The target is a protein of the glyoxalase/bleomycin resistance/extradiol dioxygenase family from Pirellulaceae, possibly just one domain of it.

Target sequence: MTDVSLRLLVIKTHDVPKVVAFYQLLGLNFAAEQHGKGPLHYSAPLGNGIFEIYPLSSEQRSDCTTRLGFAVADPDATVASTDDYGGRVIKPGRDTPWGYMALVSDPDGRTVEIYRA

Our starting binder, a helical miniprotein of 70 residues: NKEEEFQKLLVEFLGEDLKLSRRGASEEAVEALIEEKAAEVKKLGSEELLKEFLAIAEEMFEKYKARRAQ

Co-folded model of the target and the binder:
Amino acid sequence: MTDVSLRLLVIKTHDVPKVVAFYQLLGLNFAAEQHGKGPLHYSAPLGNGIFEIYPLSSEQRSDCTTRLGFAVADPDATVASTDDYGGRVIKPGRDTPWGYMALVSDPDGRTVEIYRA
Amino acid sequence: NKEEEFQKLLVEFLGEDLKLSRRGASEEAVEALIEEKAAEVKKLGSEELLKEFLAIAEEMFEKYKARRAQ
């Protein structure tokens, strides 16, 4: 067991509402936040840490090469509406050597693995 | 500013649309949600933002109807 844990994950996007909606499919509960004169962003608890979605500035590019993995109670139910919320099912839920898992892409093209908890 | 308020309203709409979809809500319930949010967007005073919202809402409503037809 390690003393290190993921305290904060931030991703940025040009389409904040769509990306927030996509990750809400996973069961994350986002709330709007704004600190001082900073940009409006969205924050959700994730385990003991925080997952946040920020707008990209006009000069920034998406980190679409980032790959994420989440554990959820029912991967098949979780990904059922993926196409409707800007994502894409790459591989439907199936048994793998690492457990039952579905593979999707988020609206920005990040690969997202959805495991059974 | 108006764009940030619009973003909040759109996030709220998409979240409520997801909840209605998962509960198998009627088309009338989804239409009522769209009407309510359109009224809120209209209060921002931007015809461009209202048109953008309505285009997004129509797309989501068509997807909702397609899912129910199956």

The site on the target takes in helical residues from Val16 to Leu25 and from Ser81 to Tyr85, along with loop residues Gln34 and Leu40 and strand residue Tyr42. Every structure and binding verdict here comes from computation, not experiment. Each mutant is made from, and compared with, the best design so far, the incumbent. Replacements are always in the binder, and the residues they touch are the target's.

Q: In the binder's first helix, Arg22 rests on the target's Leu25 and hydrogen-bonds to its backbone. Is R22H predicted to impair binding?

A: No, predicted binding is left intact, and the incumbent stays. His22 makes no lasting contact, which suggests that the arginine's hold on Leu25 is dispensable here.

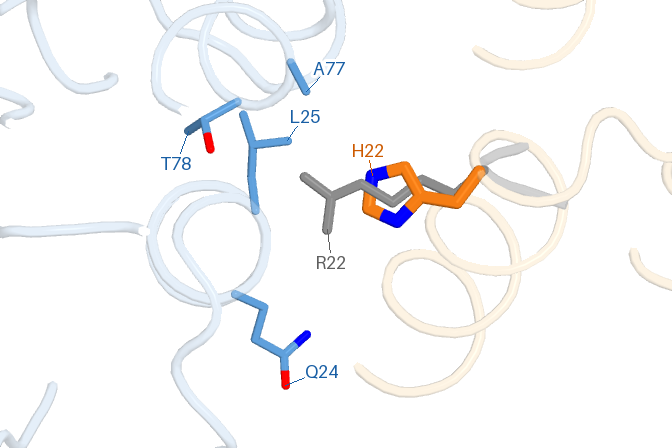
R22H near the target's Gln24, Leu25, Ala77 and Thr78, with the old side chain gray, the new one orange and target residues blue. The close-ups each come from a single predicted structure, whose polar contacts are dashed; some don't hold up in repeat predictions, and the text doesn't count them.

Q: Along the same helix, Glu4 hydrogen-bonds to Gln34 and touches Leu40. Gln7 lies against Val16, Pro17, Leu40 and Tyr42, Val11 against Pro17 and Tyr42, and binder Asp17 hydrogen-bonds to Tyr85. Is it correct that E4D+Q7D+V11M+D17Q outperforms the incumbent in the model?

A: No, it underperforms badly, with no reliable bound structure. A short, charged aspartate may suit the largely nonpolar patch facing position 7 poorly, but any of the four replacements could contribute.

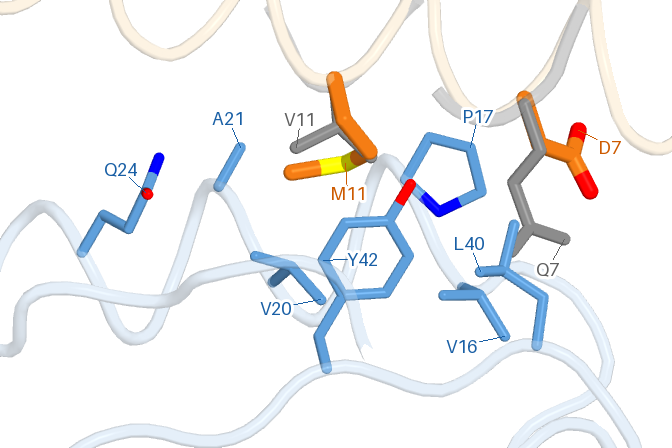
V11M and Q7D beside target Val16, Pro17, Leu40 and Tyr42.

Q: Lys8, also in the first helix, leans on Ala32 and Leu40. Suppose we swap in K8M. Is that a predicted upgrade?

A: No, more of a wash, and it is not kept. Met8 retains only Leu40, and binder Leu18 loses touch with Gln24. Lysine's hydrocarbon stem probably matters more here than its charge.

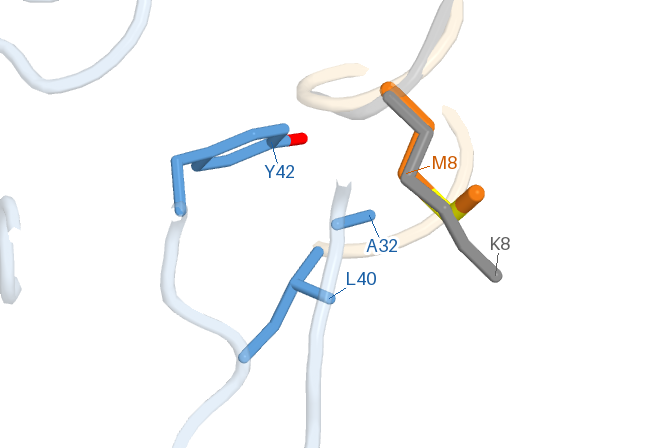
K8M beside target Ala32, Leu40 and Tyr42.

Q: Binder Leu18 nestles among Gln24, Leu25 and Tyr85, with a backbone hydrogen bond to the tyrosine. Glu4 meets Gln34 and Leu40, and Arg22 meets Leu25. Could E4Q+L18P+R22K give a tighter modelled hold?

A: No, a far looser one, and the binder cannot be placed with confidence. Proline is the natural suspect, since it disrupts helices and removes leucine's packing surface, though it is not tested alone.

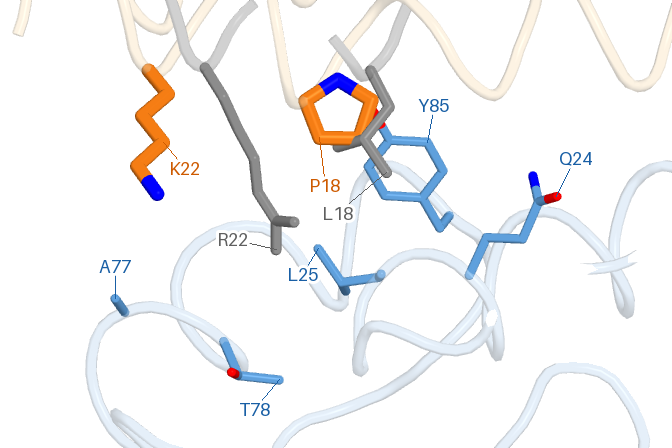
L18P and R22K near target Gln24, Leu25 and Tyr85.

Q: Binder Leu10 and Val11 both cover the target's Pro17, with Val11 also reaching Tyr42, while Leu18 sits against Gln24, Leu25 and Tyr85. If the binder carries L10K+V11G+L18A, does predicted binding get stronger?

A: No, it weakens sharply, and no trustworthy complex emerges. Together these replacements strip much of the first helix's nonpolar face, and glycine may also loosen the helix.

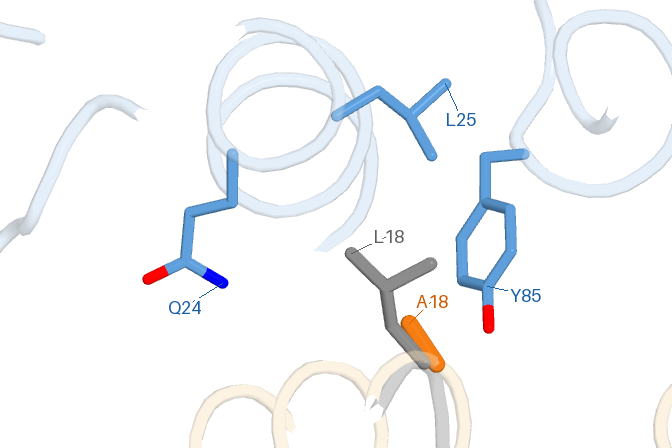
L18A, with the mutant laid onto the earlier design's pose, near target Gln24, Leu25 and Tyr85.

Q: Ser21, late in the binder's first helix, has no regular partner. Is predicted binding preserved in S21Q?

A: Preserved and improved, so this becomes the incumbent. Gln21 only grazes Asp84, while hydrogen bonds from binder Asp17 to Tyr85 and from Lys63 to the Asp84 backbone disappear. Longer reach may help, but the contacts do not explain the gain.

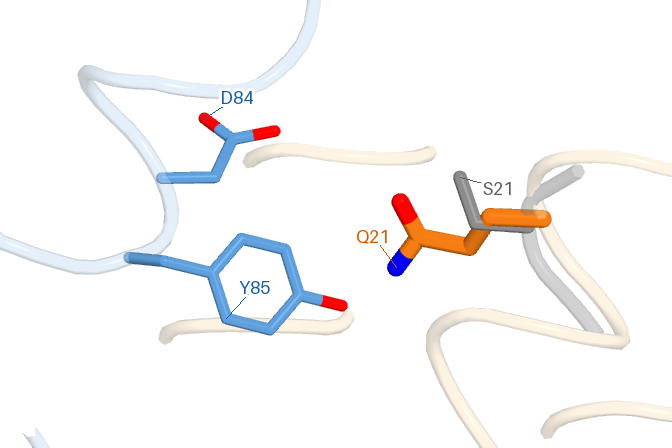
S21Q beside target Asp84 and Tyr85.

Q: Binder Leu14, midway along the first helix, covers the target's Pro17 and Ala21. Glu4 meets Gln34 and Leu40, and Gln21 skims Asp84. Is E4R+L14V+Q21N expected to impair binding?

A: Yes, predicted binding is severely impaired, with no dependable pose. Valine and asparagine both shorten the binder's reach, and arginine reverses a charge, so the cause remains open.

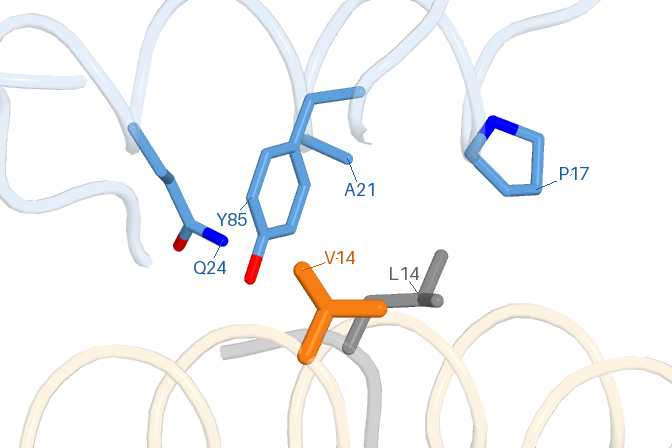
L14V near target Pro17, Ala21, Gln24 and Tyr85.

Q: Binder Asp17 now brushes Tyr85, and Gln21 brushes Asp84. Arg22 rests on Leu25 and bonds to the backbones of Leu25 and Thr78, while Arg67, in the third helix, forms a salt bridge with Asp84. Does D17V+Q21L+R22M+R67H outperform the incumbent in the model?

A: No, it falls far behind and yields no convincing complex. Removing so much hydrogen-bonding capacity and positive charge around the acidic Asp84 may be too costly.

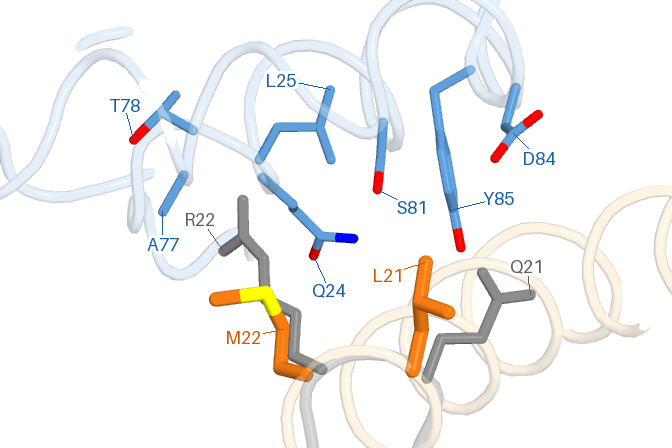
R22M and Q21L near target Leu25, Thr78, Ser81, Asp84 and Tyr85.

Q: Lys8 lies on Ala32 and Leu40, binder Asp17 skims Tyr85, and Arg67 pairs with Asp84. Suppose we introduce K8F+D17E+R67L. Is that a predicted upgrade?

A: No, a steep downgrade, with the binding pose uncertain. Leucine cannot form the salt bridge, and phenylalanine may crowd Leu40. These possibilities cannot be separated.

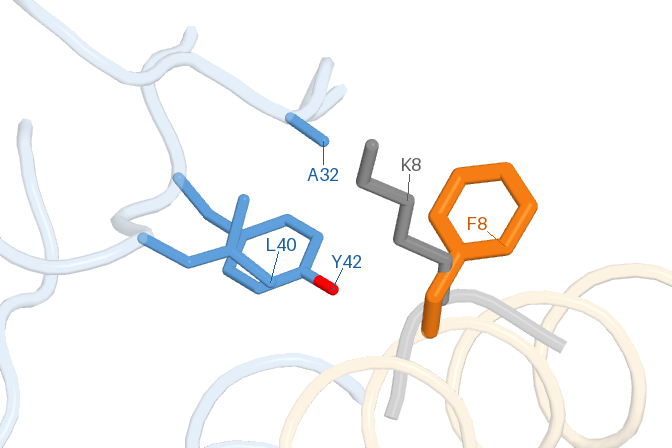
K8F beside target Ala32, Leu40 and Tyr42.

Q: Met60, in the binder's third helix, rests on Tyr85. Lys8 touches Ala32 and Leu40, Arg22 engages Leu25 and Thr78, and Leu20 has no steady partner. Could K8I+L20Y+R22K+M60Q tighten the modelled hold?

A: No, it is looser. Ile8 keeps Leu40 and Tyr20 finds no partner. Lys22 scarcely reaches Leu25, and Gln60 only brushes Asp84 and Tyr85. Binder Asp17 regains its bond to Tyr85, but this apparently does not offset thinner contact nearby.

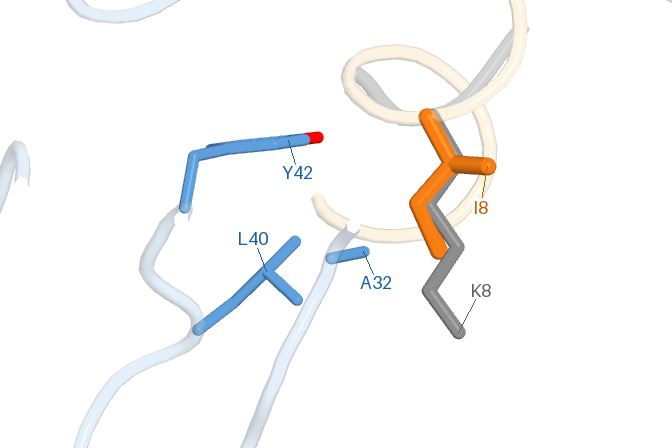
K8I beside target Ala32, Leu40 and Tyr42.

Q: Glu4 bonds to Gln34 and shares Leu40 with Lys8, which also touches Ala32. Binder Asp17 skims Tyr85. If the binder carries E4N+K8I+D17V, does predicted binding get stronger?

A: Yes, much stronger, and this is the new incumbent. Asn4 and Ile8 both lie on Leu40, and Val17 grazes Tyr85. Hydrogen bonds to Gln34 and from Gln7 to Tyr42 go, but Gln21 now bonds to Ser81, Lys63 to the Asp84 backbone and Arg67 to the Ala80 backbone.

Shedding three charges at the interface may let the binder settle better. No single replacement earns the credit, and K8I and D17V have each appeared in a losing mutant.

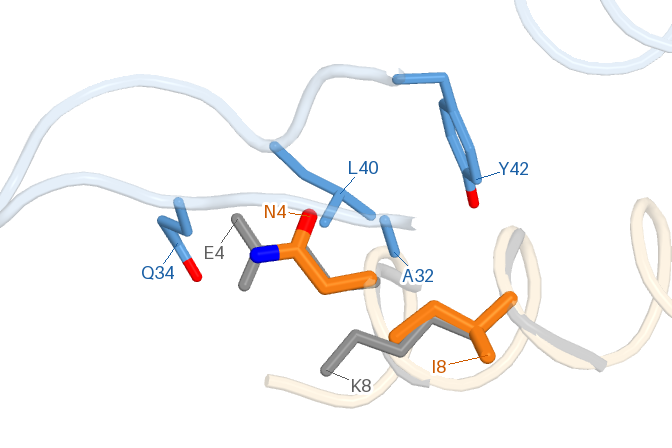
K8I and E4N near target Ala32, Gln34, Leu40 and Tyr42.

Q: Gln7 lies against the target's Val16, Pro17, Leu40 and Tyr42. Binder Val17 grazes Tyr85, and Gln21 bonds to Ser81. Is predicted binding preserved in Q7H+V17S+Q21A?

A: No, it is reduced. His7 retains only Pro17, and Ala21 in the binder cannot keep the Ser81 bond. Ser17 bonds to Tyr85, and binder Val11 and Leu14 pick up Val20 and Tyr85 respectively, but Leu18, Met60 and Lys63 lose contacts. Poorer coverage at position 7 and the missing glutamine at 21 are plausible causes.

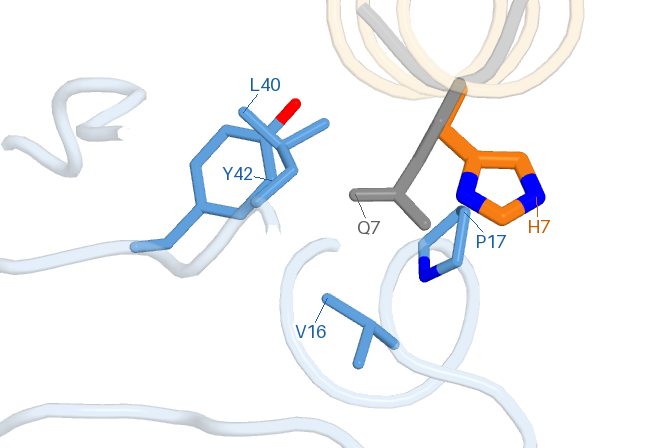
Q7H beside target Val16, Pro17, Leu40 and Tyr42.

Q: Consider Gln7 alone, set against the target's Val16, Pro17, Leu40 and Tyr42. Is Q7E predicted to impair binding?

A: No, predicted binding is about unchanged, and the incumbent stays. Glu7 keeps the same neighbors and hydrogen-bonds to Tyr42, while binder Arg22 stops resting on Leu25. Length and shape seem to count for more than charge at position 7.

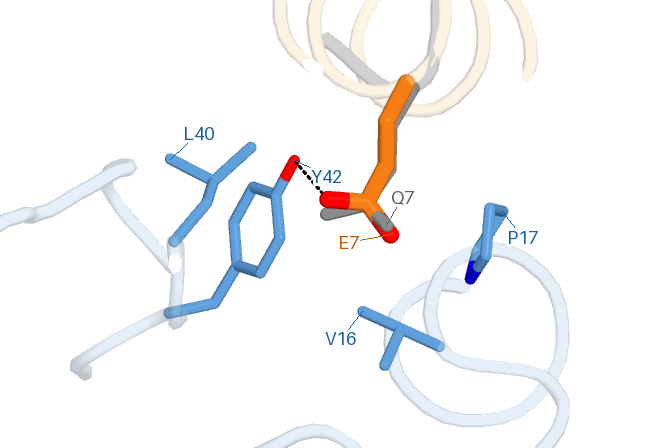
Q7E beside target Val16, Pro17, Leu40 and Tyr42.

Q: Binder Ile8 touches the target's Leu40, Leu10 its Pro17, Leu14 its Pro17 and Ala21, and Leu18 its Gln24, Leu25 and Tyr85. Is it correct that I8F+L10I+L14W+L18I outperforms the incumbent in the model?

A: No, it underperforms heavily, leaving no credible pose. All the new side chains are hydrophobic, so greasiness alone is apparently insufficient. Bulky rings and altered branching may spoil the fit.

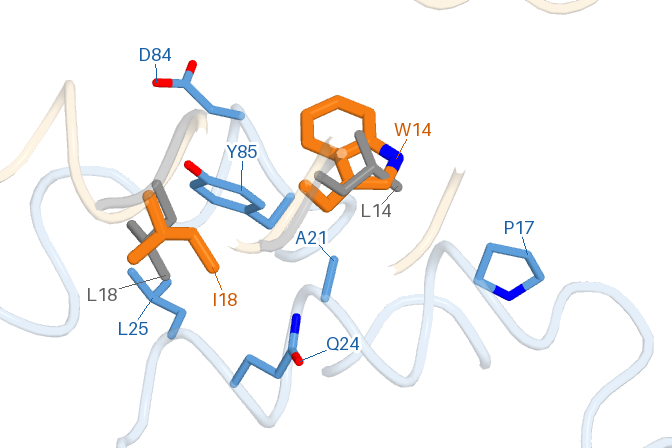
L18I and L14W near target Pro17, Ala21, Gln24, Leu25 and Tyr85.

Q: Gln7 faces the target's Val16, Pro17, Leu40 and Tyr42. In the third helix, Met60 rests on Tyr85 and Glu59 has no regular partner. Suppose we swap in Q7M+E59D+M60Q. Is that a predicted upgrade?

A: Yes, an upgrade, and it takes over as incumbent. Met7 covers the same patch, and Asp59 stays out of contact. Gln60 bonds to the Asp84 backbone as Lys63 lets go of it, and Gln21 adds a bond to Tyr85. Arg22 and Arg67 lose packing on Leu25 and Asp84 respectively.

Flexible, nonpolar methionine plausibly suits its patch, but the credit is shared, and M60Q also featured in an earlier loser.

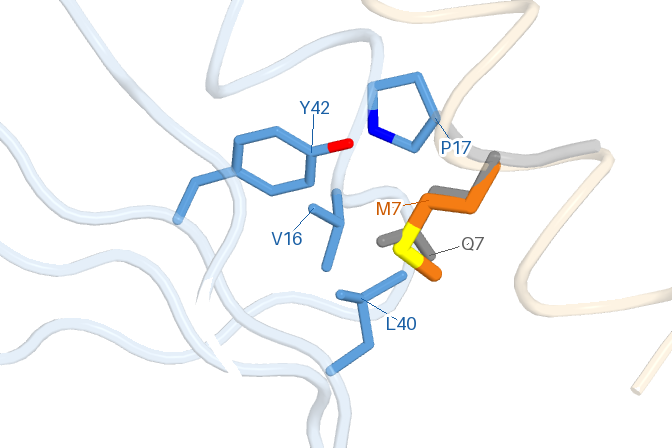
Q7M beside target Val16, Pro17, Leu40 and Tyr42.

Q: Binder Gly15 just brushes Gln24. Lys19 in the first helix, and Glu27 and Lys43 in the second, make no lasting contact. Could G15A+K19Q+E27N+K43A give a tighter modelled hold?

A: Yes, a tighter one, and all four are kept. Ala15 still only brushes Gln24 and the others remain out of contact, so the interface offers no explanation. Alanine may stabilize the helix better than glycine does.

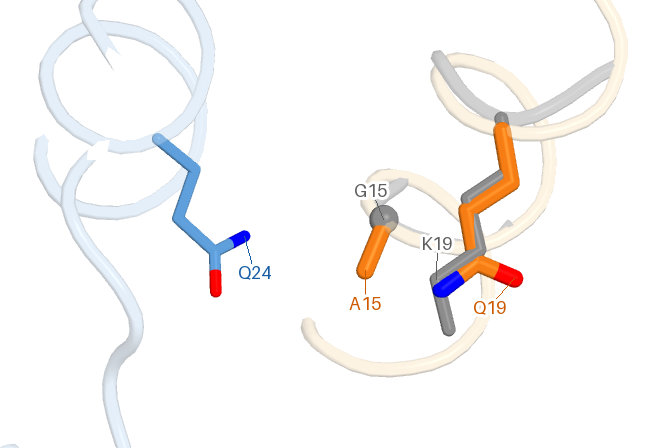
G15A and K19Q with target Gln24.

Q: Leu18 sits among Gln24, Leu25 and Tyr85, Arg22 bonds to the Leu25 backbone, and Arg67 pairs with Asp84. If the binder carries L18F+R22W+R67Y, does predicted binding get stronger?

A: No, it weakens greatly, and the model finds no secure placement. The rings may crowd the site, and tyrosine gives up the salt bridge. The incumbent stays.

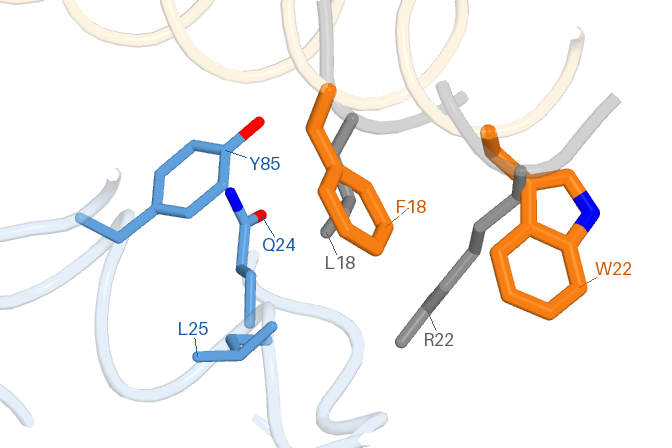
L18F and R22W near target Gln24, Leu25 and Tyr85.

The best design overall therefore carries E4N+Q7M+K8I+G15A+D17V+K19Q+S21Q+E27N+K43A+E59D+M60Q. It is predicted to bind far better than the starting design, with a confidently modelled interface.

Final sequence: NKENEFMILLVEFLAEVLQLQRRGASNEAVEALIEEKAAEVKALGSEELLKEFLAIAEDQFEKYKARRAQ

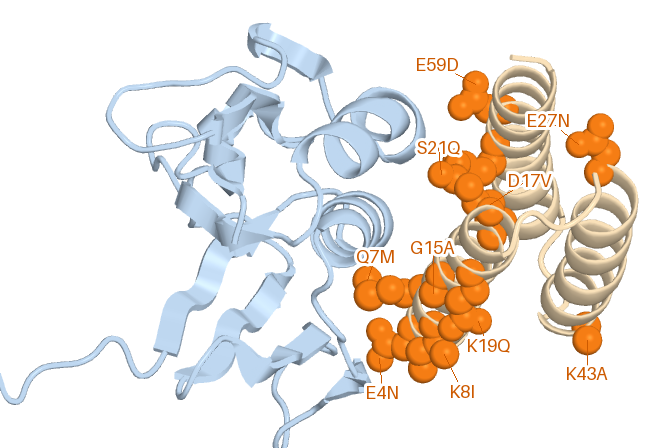
The final complex, with the target pale blue, the binder pale orange and side chains that differ from the start as orange spheres.

What does this target want? The predictions favor a first helix with a nonpolar face of moderate bulk. Binder Leu10, Val11 and Leu14 gather around the target's Pro17, and Leu18 fits among Gln24, Leu25 and Tyr85. Position 7 suits a long, flexible side chain such as methionine, glutamine or glutamate. Asn4 and Ile8 cover Leu40 without needing a charge.

Around the target's Ser81, Asp84 and Tyr85, the predictions favor long polar side chains: Gln21 and Gln60 for hydrogen bonds, Lys63 lying against Asp84, and Arg67 for the salt bridge. Arg22's bond to Leu25 appears optional.

They disfavor shrinking the nonpolar face, crowding it with aromatic rings, putting proline in the helix, shortening Gln21, and replacing Leu18 or Arg67. Those warnings come from mutants with several replacements, so they are firmer for the combinations than for any one position.